# Refining an antibody against a Nocardia DUF5655 protein

The starting design was an antibody Fv modelled against the DUF5655 domain-containing protein from Nocardia, with its heavy chain lying mainly across helices and its light chain reaching a neighbouring loop. All structures and binding effects described here were predicted by computation, and none was measured in a laboratory.

Target sequence: MDERAVERLFADRPDALRLFRAFVPRIVELGGIGAEVMKTQVSFGADRKFAWLWPLPVSRGTPPDVLMLTLVTRSRFTDPLIRSAEQNRPGTWTLQVRITDESVIEHVLDAGWLDAAYDFGLGS

Starting design: VH: QVQLVQSGAEVKKPGASVKVSCKASGYTSDYDLYHWVRQAPGQGLEWMGRIFPLDGRTKYAPRLQDRVTMTRDTSTSTVYMELSSLRSEDTAVYYCARHNVLSSDNVEVWGQGTTVTVSS VL: DVVMTQSPLSLPVTLGQPASISCKSSQSLGSSEDSNLLNWFQQRPGQSPRRLIYKISTLASGVPDRFSGSGSGTDFTLKISRVEAEDVGVYYCMQDLRGPPTFGQGTRLEIK

Structure prediction before any mutation:
Amino acid sequence: MDERAVERLFADRPDALRLFRAFVPRIVELGGIGAEVMKTQVSFGADRKFAWLWPLPVSRGTPPDVLMLTLVTRSRFTDPLIRSAEQNRPGTWTLQVRITDESVIEHVLDAGWLDAAYDFGLGS
Amino acid sequence: QVQLVQSGAEVKKPGASVKVSCKASGYTSDYDLYHWVRQAPGQGLEWMGRIFPLDGRTKYAPRLQDRVTMTRDTSTSTVYMELSSLRSEDTAVYYCARHNVLSSDNVEVWGQGTTVTVSS
Amino acid sequence: DVVMTQSPLSLPVTLGQPASISCKSSQSLGSSEDSNLLNWFQQRPGQSPRRLIYKISTLASGVPDRFSGSGSGTDFTLKISRVEAEDVGVYYCMQDLRGPPTFGQGTRLEIK
Repeated sequence: MDERAVERLFADRPDALRLFRAFVPRIVELGGIGAEVMKTQVSFGADRKFAWLWPLPVSRGTPPDVLMLTLVTRSRFTDPLIRSAEQNRPGTWTLQVRITDESVIEHVLDAGWLDAAYDFGLGS
Repeated sequence: QVQLVQSGAEVKKPGASVKVSCKASGYTSDYDLYHWVRQAPGQGLEWMGRIFPLDGRTKYAPRLQDRVTMTRDTSTSTVYMELSSLRSEDTAVYYCARHNVLSSDNVEVWGQGTTVTVSS
Repeated sequence: DVVMTQSPLSLPVTLGQPASISCKSSQSLGSSEDSNLLNWFQQRPGQSPRRLIYKISTLASGVPDRFSGSGSGTDFTLKISRVEAEDVGVYYCMQDLRGPPTFGQGTRLEIK
């Protein structure tokens, strides 16, 4: 059921699906992770949700083959790979990162953005 | 219906290594996560580690990380746990268990267990 | 590592009577129903363990509704409303939120 839902979510987006498959183990590795396959995204949480992976929606024509990452953190980060950073609540930042290849996944990890989001997920 | 079938019982001497297999019969998923759990005679359960077969990533219990290795063979739907430098206290039943990390129903399947006896 | 402490360690029960098992963690585990933080396992004699409850109170598939879980923070409870013969076995709590997953030492349920 859930694997078929992921394939439907990423239909006609083989690069986004490949990158999703590459990223899931890195998130699960954090420990205590619950995942939920939703209509338009896959959410990840510890005590609360802190990360979402989703296909960039089509605006017209062929769907773009791009994986998007949303993270919730306590700190603002500035980096060319962070497409947007919005403060939806005091002390809470929502970051969006366009995942175009595996090197971006490694950068998200090495820069500590996923760890910061995980700390938020643990209740920090 | 899915079953996890583990390799047979082993008798080992101290200092040796053991490698236990766990083969999935039937349906598998890219999002299956395998755990290894052991149980010494008359004792409780101890988590040993986990492996994600999709990319082979592992995490081990800190107490065991210098002696345990987990691997997989995706072509045969099999995961392995190898424990080195065996001691008498490693005598236990070794279980593999599997669940799908994306499944909303959180269904979990356990192998039948593999008895490893370490004696001189 | 989070230490999980169960009580009692041995629980003789008359058929048809309720049973209650306590599990205490050395660190707070929270109370979110969206995480797999606190689990209960059953191991019948001669069998592999099976998950009974996850997310503190959610019954796993095929588990009868005479089983229930509750708790928050550091204090958690497994209850069986009416013990049946097939409930004989060892029950373990397990946390899977902080550090490596850790189990309680087990509670052996027996029929008097």

Residues are numbered sequentially along each chain. Heavy Tyr31 and Leu102 both rested against target Phe20, while heavy Phe52 and Val101 covered target Val24, Pro25 and Val28. Salt bridges joined heavy Asp30 to target Arg21 and heavy Arg57 to target Glu29. Light Ser32 and Ser35 hydrogen-bonded to the target backbone at Asp47 and Ala46, respectively.

Each candidate was compared with the parent sequence, meaning the best design up to that point.

## The rim and the heavy-chain contacts

The first candidate combined heavy Val107Asp in CDR-H3 with light Glu33Pro in CDR-L1. Neither original residue touched the target consistently. Predicted affinity was higher, and both swaps entered the parent sequence. The new residues made no steady contact either, although heavy Tyr27 now reached target Met1. Proline may have stiffened its loop, but the contacts do not explain the gain, and neither swap can be credited alone.

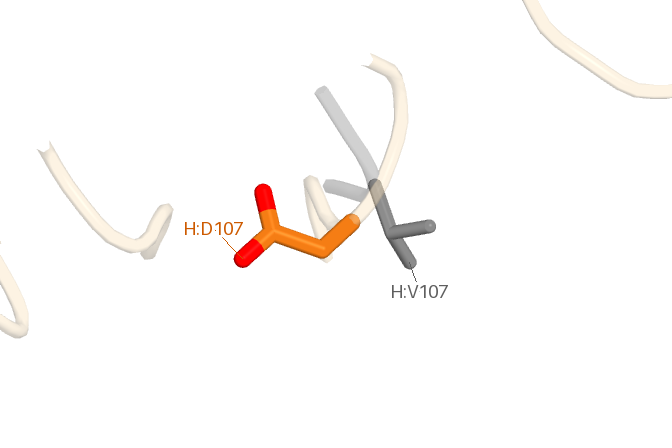
Heavy Val107Asp, with the old side chain gray and the new one orange; target residues, blue in close-ups, are too distant to appear here. Throughout, dashed lines are the polar contacts of just the one model drawn; the text follows the consensus of the predictions, so the two can differ.

Heavy Arg57Tyr was paired with light Leu37Lys. The arginine had bridged to target Glu29 while lying against the like-charged target Arg26, and the leucine had grazed target Asp47. This candidate was a poorer predicted binder and was dropped. Tyrosine kept both neighbours but offered Glu29 a hydrogen bond in place of the salt bridge, while lysine only brushed target Gly32. Losing the charge pair may have outweighed any relief from repulsion, though the light-chain swap could also be responsible.

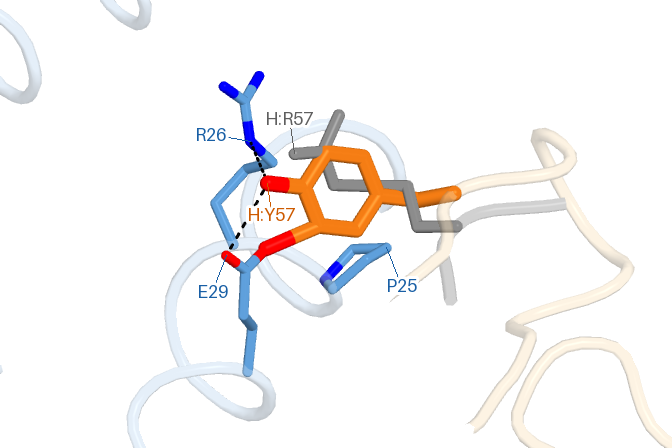
Heavy Arg57Tyr beside target Pro25, Arg26 and Glu29.

Heavy Leu102Phe enlarged a CDR-H3 residue that sat against target Phe20 and Val37. Predicted affinity was about the same, so leucine stayed. The ring kept both contacts and added target Asp2, Val6, Ala35 and Val42, but heavy Ser104 lost its backbone hydrogen bond to target Asp2. The broader packing and the lost bond may have cancelled out.

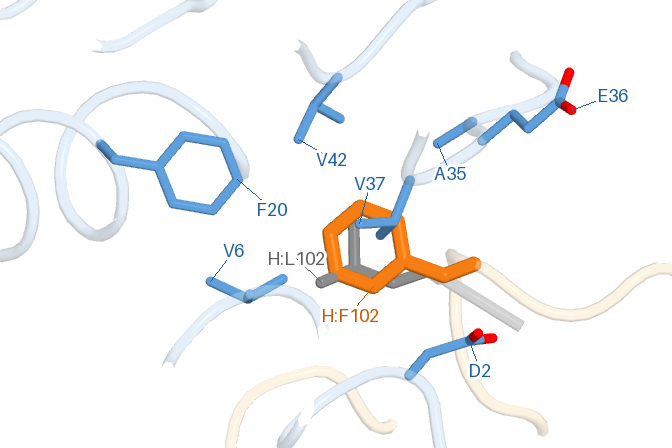
Heavy Leu102Phe among target Asp2, Val6, Phe20, Ala35, Val37 and Val42.

In CDR-H2, heavy Phe52Tyr added a hydroxyl to the ring covering target Val24 and Pro25. It left predicted binding essentially unchanged and was not kept. Tyrosine still lay on Pro25, and heavy Tyr31 took over the Val24 contact, suggesting that the nonpolar patch remained similarly covered.

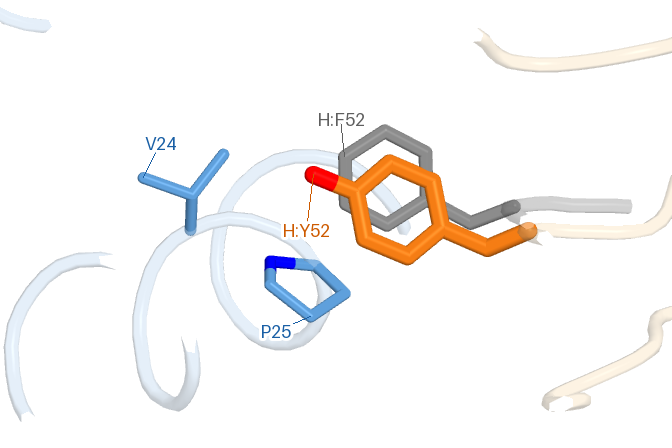
Heavy Phe52Tyr next to target Val24 and Pro25.

Heavy Tyr31Glu replaced the CDR-H1 ring nestled against target Glu3, Phe20 and Arg21. Predicted affinity was far lower, and tyrosine was retained. The complex could not be modelled reliably, so the new contacts are unknown. Plausibly, glutamate both removed aromatic packing and brought a negative charge close to target Glu3.

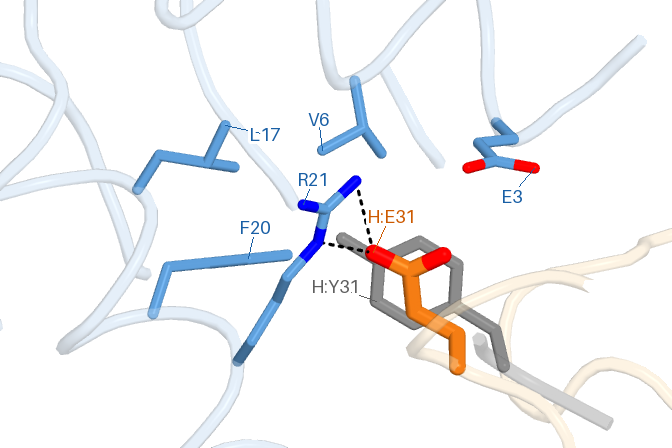
Heavy Tyr31Glu with target Glu3, Val6, Leu17, Phe20 and Arg21.

## Along the edges of the site

Light Arg98Leu changed a CDR-L3 residue that only skimmed target Leu122. The swap was predicted to diminish binding and was discarded. Leucine made no closer contact, so its hydrophobic surface apparently earned nothing. The target has an acidic residue nearby, Asp119, which may favor a positive charge here.

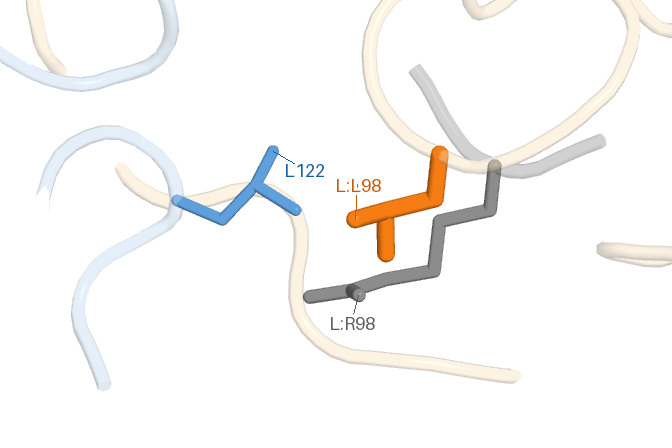
Light Arg98Leu near target Leu122.

Heavy Lys59His and light Asn36Ile came together, at positions that had faint contact with target Glu29 and Ala46, respectively. The candidate was a far poorer predicted binder, and the parent sequence stood. No dependable binding geometry emerged. Loss of charge near Glu29 or a poorly fitting branched side chain in CDR-L1 could be responsible, but the two cannot be separated.

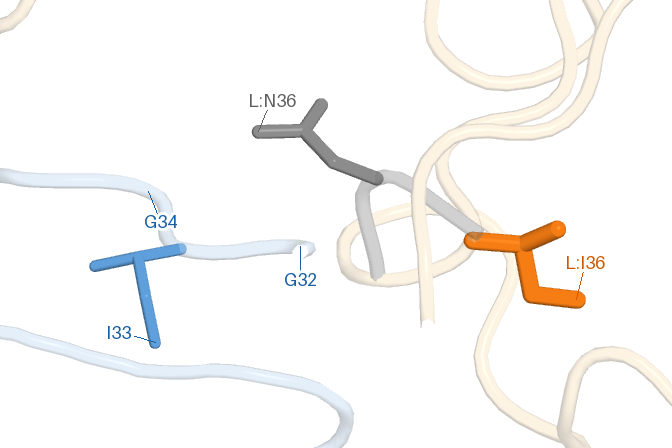
Light Asn36Ile with target Gly32, Ile33 and Gly34.

Heavy Tyr27Arg replaced a CDR-H1 residue that touched target Met1 and hydrogen-bonded to target Glu3. Predicted affinity hardly moved, and the swap was left behind. Arginine found no lasting partner despite the acidic residues nearby, which suggests that the tyrosine's contacts had contributed little.

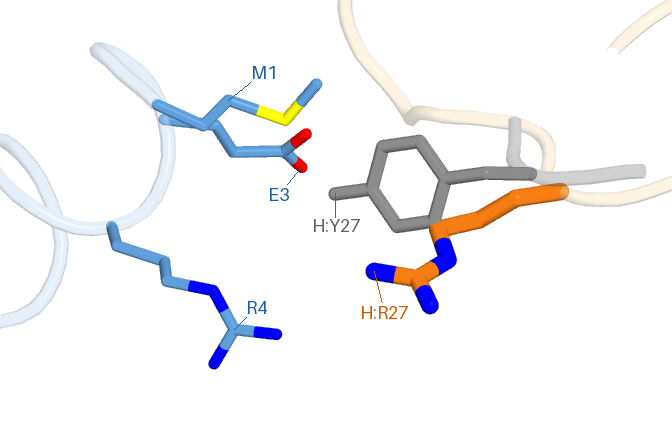
Heavy Tyr27Arg near target Met1, Glu3 and Arg4.

Light Asn36Met revisited the CDR-L1 position that just reached target Ala46. It was predicted to boost binding and joined the parent sequence. Methionine settled against target Gly34 and Ala46, and its backbone hydrogen-bonded to that of Ala46. Light Ser31 also gained a hydrogen bond to target Asp47, and light Leu37 met target Gly32, although some heavy-chain packing was lost. A flexible, unbranched side chain probably suited the surface formed by these small residues.

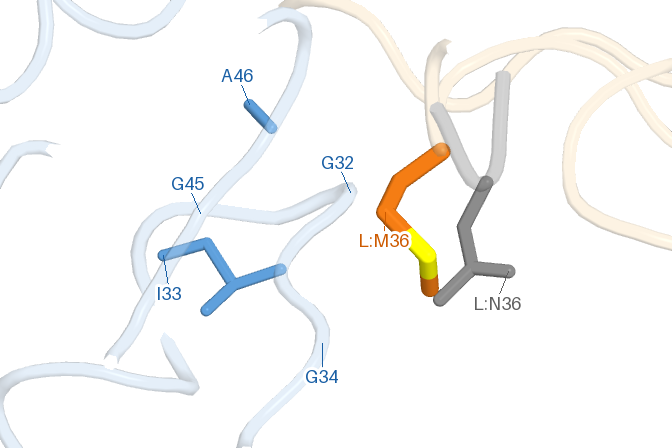
Light Asn36Met with target Gly32, Ile33, Gly34, Gly45 and Ala46.

## The helical face and its neighbouring loops

Heavy Leu54Trp was combined with light Asp96Ser. In this parent, the leucine grazed target Arg21, while the aspartate lay against target Gly32 and hydrogen-bonded to its backbone through both side chain and main chain. Predicted affinity was lower, so neither swap was kept. Tryptophan leaned on Arg21, but serine preserved only the main-chain bond, and nearby light-chain packing loosened. The weaker hold on Gly32 is a likely cause, though neither swap was tested alone.

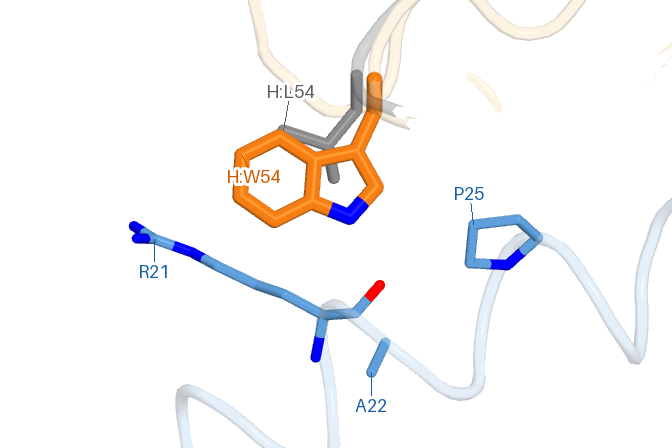
Heavy Leu54Trp beside target Arg21, Ala22 and Pro25.

Heavy Tyr31Val put a small nonpolar residue in place of the ring that now touched target Glu3, Phe20, Arg21 and Val24. This was predicted to diminish binding sharply, and it was rejected. Valine reached only Glu3. Since glutamate had also fared badly, the position probably needs the reach and broad face of a ring.

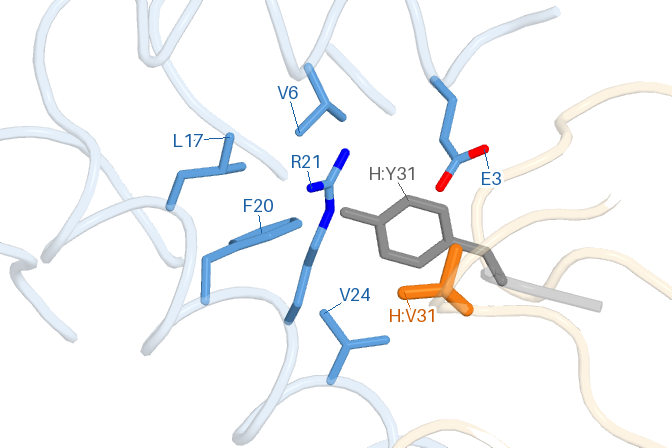
Heavy Tyr31Val with target Glu3, Phe20, Arg21 and Val24.

Light Ser32Arg and Ser35Phe enlarged two CDR-L1 serines lying against target Asp47, with Ser32 also hydrogen-bonded to it. The result was a poorer predicted binder, and both serines stayed. Arginine kept the hydrogen bond and met target Arg48, while phenylalanine spread over target Gly45, Ala46, Asp47 and Lys49. Light Met36, however, lost its packing against target Ala46, so the added bulk may have displaced a more useful contact.

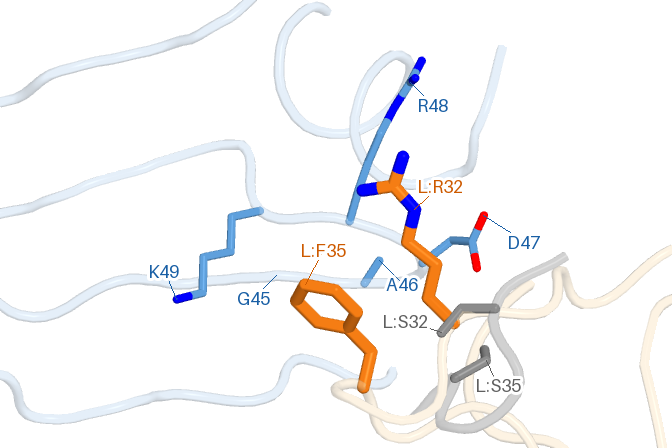
Light Ser32Arg and Ser35Phe beside target Gly45 through Lys49, with the old binder laid onto the new pose.

Heavy Leu102Lys introduced a charge where leucine rested on target Phe20. Predicted affinity fell steeply, and the swap was abandoned. The candidate had no trustworthy modelled pose. Because phenylalanine had been tolerated here, the likely problem was burying a charge in a hydrophobic patch.

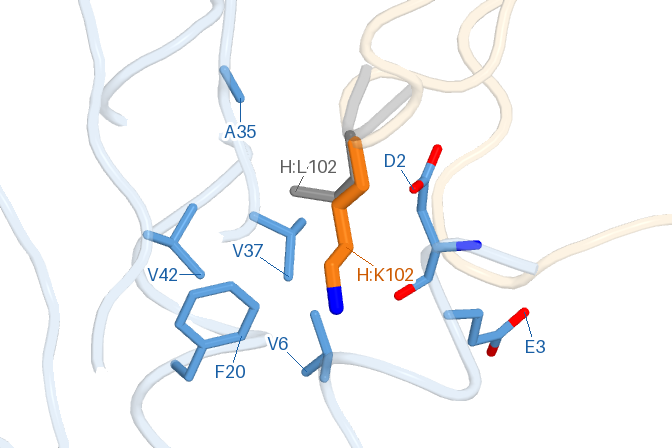
Heavy Leu102Lys laid onto the earlier design's pose, near target Val6, Phe20, Ala35, Val37 and Val42.

## The CDR3 loops and flanking contacts

Light Pro100Leu altered a CDR-L3 residue with no consistent target contact. This candidate was a better predicted binder and became the parent sequence. Leucine itself stayed off the target, but light Gly99 and Arg98 gained backbone hydrogen bonds to target Leu30 and Tyr118, respectively, and light Met36 reached target Ile33. Removing proline's constraint may have let the loop settle closer.

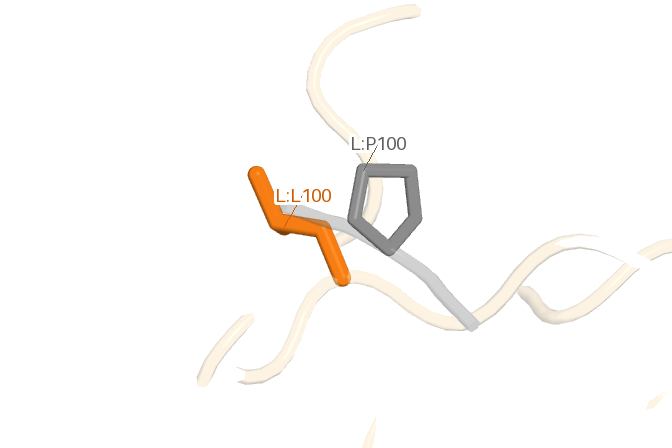
Light Pro100Leu, with no target residue close enough to be drawn.

Heavy Ser103Asn lengthened a CDR-H3 side chain that brushed target Asp2. Predicted binding was much the same, so serine remained. Asparagine made only glancing contact with target Asp2 and Glu3, apparently too little to matter.

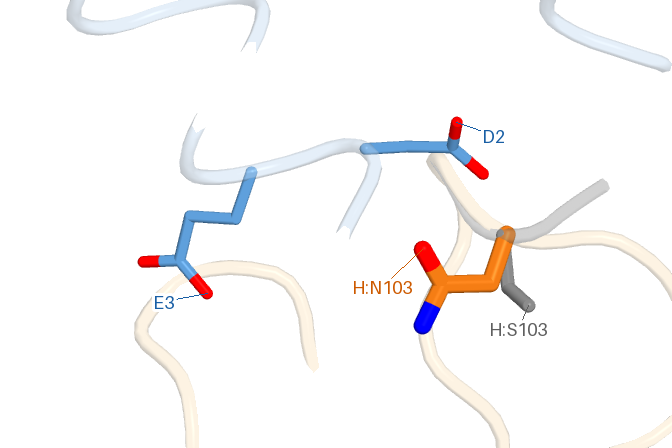
Heavy Ser103Asn near target Asp2 and Glu3.

Heavy Phe52Tyr returned alongside light Ser35Lys, at positions touching target Pro25 and Asp47, respectively. Predicted affinity was far lower, and the pair was set aside. Both new residues kept those partners, but heavy Leu102 left target Phe20, heavy Asp55 left target Pro25, and light Ser31 lost its bond to target Asp47. The tyrosine swap had been neutral in an earlier parent, so suspicion falls on the lysine or the combination, even with an opposite charge next to that lysine.

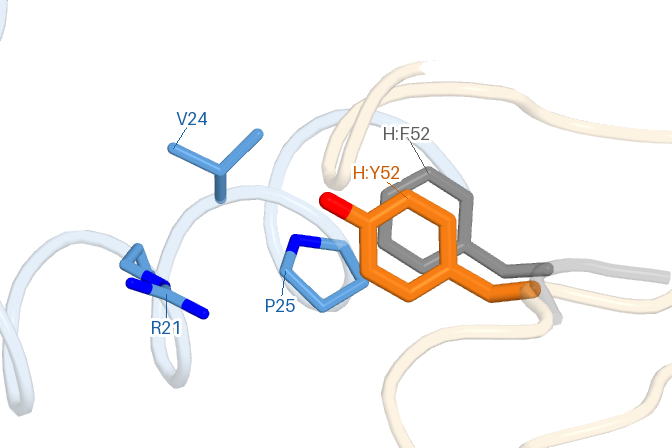
Heavy Phe52Tyr with target Arg21, Val24 and Pro25.

## The whole interface

The best design carried heavy Val107Asp with light Glu33Pro, Asn36Met and Pro100Leu. Its predicted affinity was far higher than that of the starting design, and its interface was modelled with confidence.

Final design: VH: QVQLVQSGAEVKKPGASVKVSCKASGYTSDYDLYHWVRQAPGQGLEWMGRIFPLDGRTKYAPRLQDRVTMTRDTSTSTVYMELSSLRSEDTAVYYCARHNVLSSDNDEVWGQGTTVTVSS VL: DVVMTQSPLSLPVTLGQPASISCKSSQSLGSSPDSMLLNWFQQRPGQSPRRLIYKISTLASGVPDRFSGSGSGTDFTLKISRVEAEDVGVYYCMQDLRGLPTFGQGTRLEIK

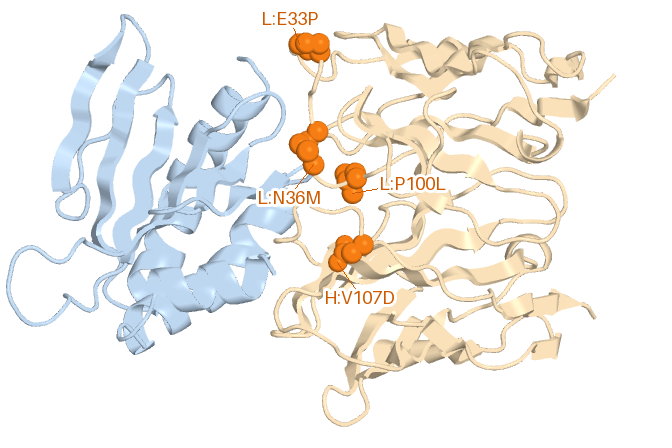
The final complex, with the target pale blue, the binder pale orange and side chains that differ from the start shown as orange spheres.

On the target's helical face, the predictions favored an aromatic ring at heavy 31 and a hydrophobic residue, leucine or phenylalanine, at heavy 102, both against target Phe20. Heavy 52 accepted phenylalanine or, as a lone swap, tyrosine over target Pro25. On the light chain, they favored methionine at 36 against target Gly34 and Ala46, arginine at 98, which ended in a salt bridge with target Asp119, and leucine over proline at 100, probably for loop shape.

Paired swaps gave less certain support for keeping heavy Arg57 by target Glu29, light Asp96 on target Gly32, and small residues at light 32 and 35. The changes to avoid were charges beside target Phe20, a smaller side chain at heavy 31, and added bulk that gained contacts while disturbing existing ones.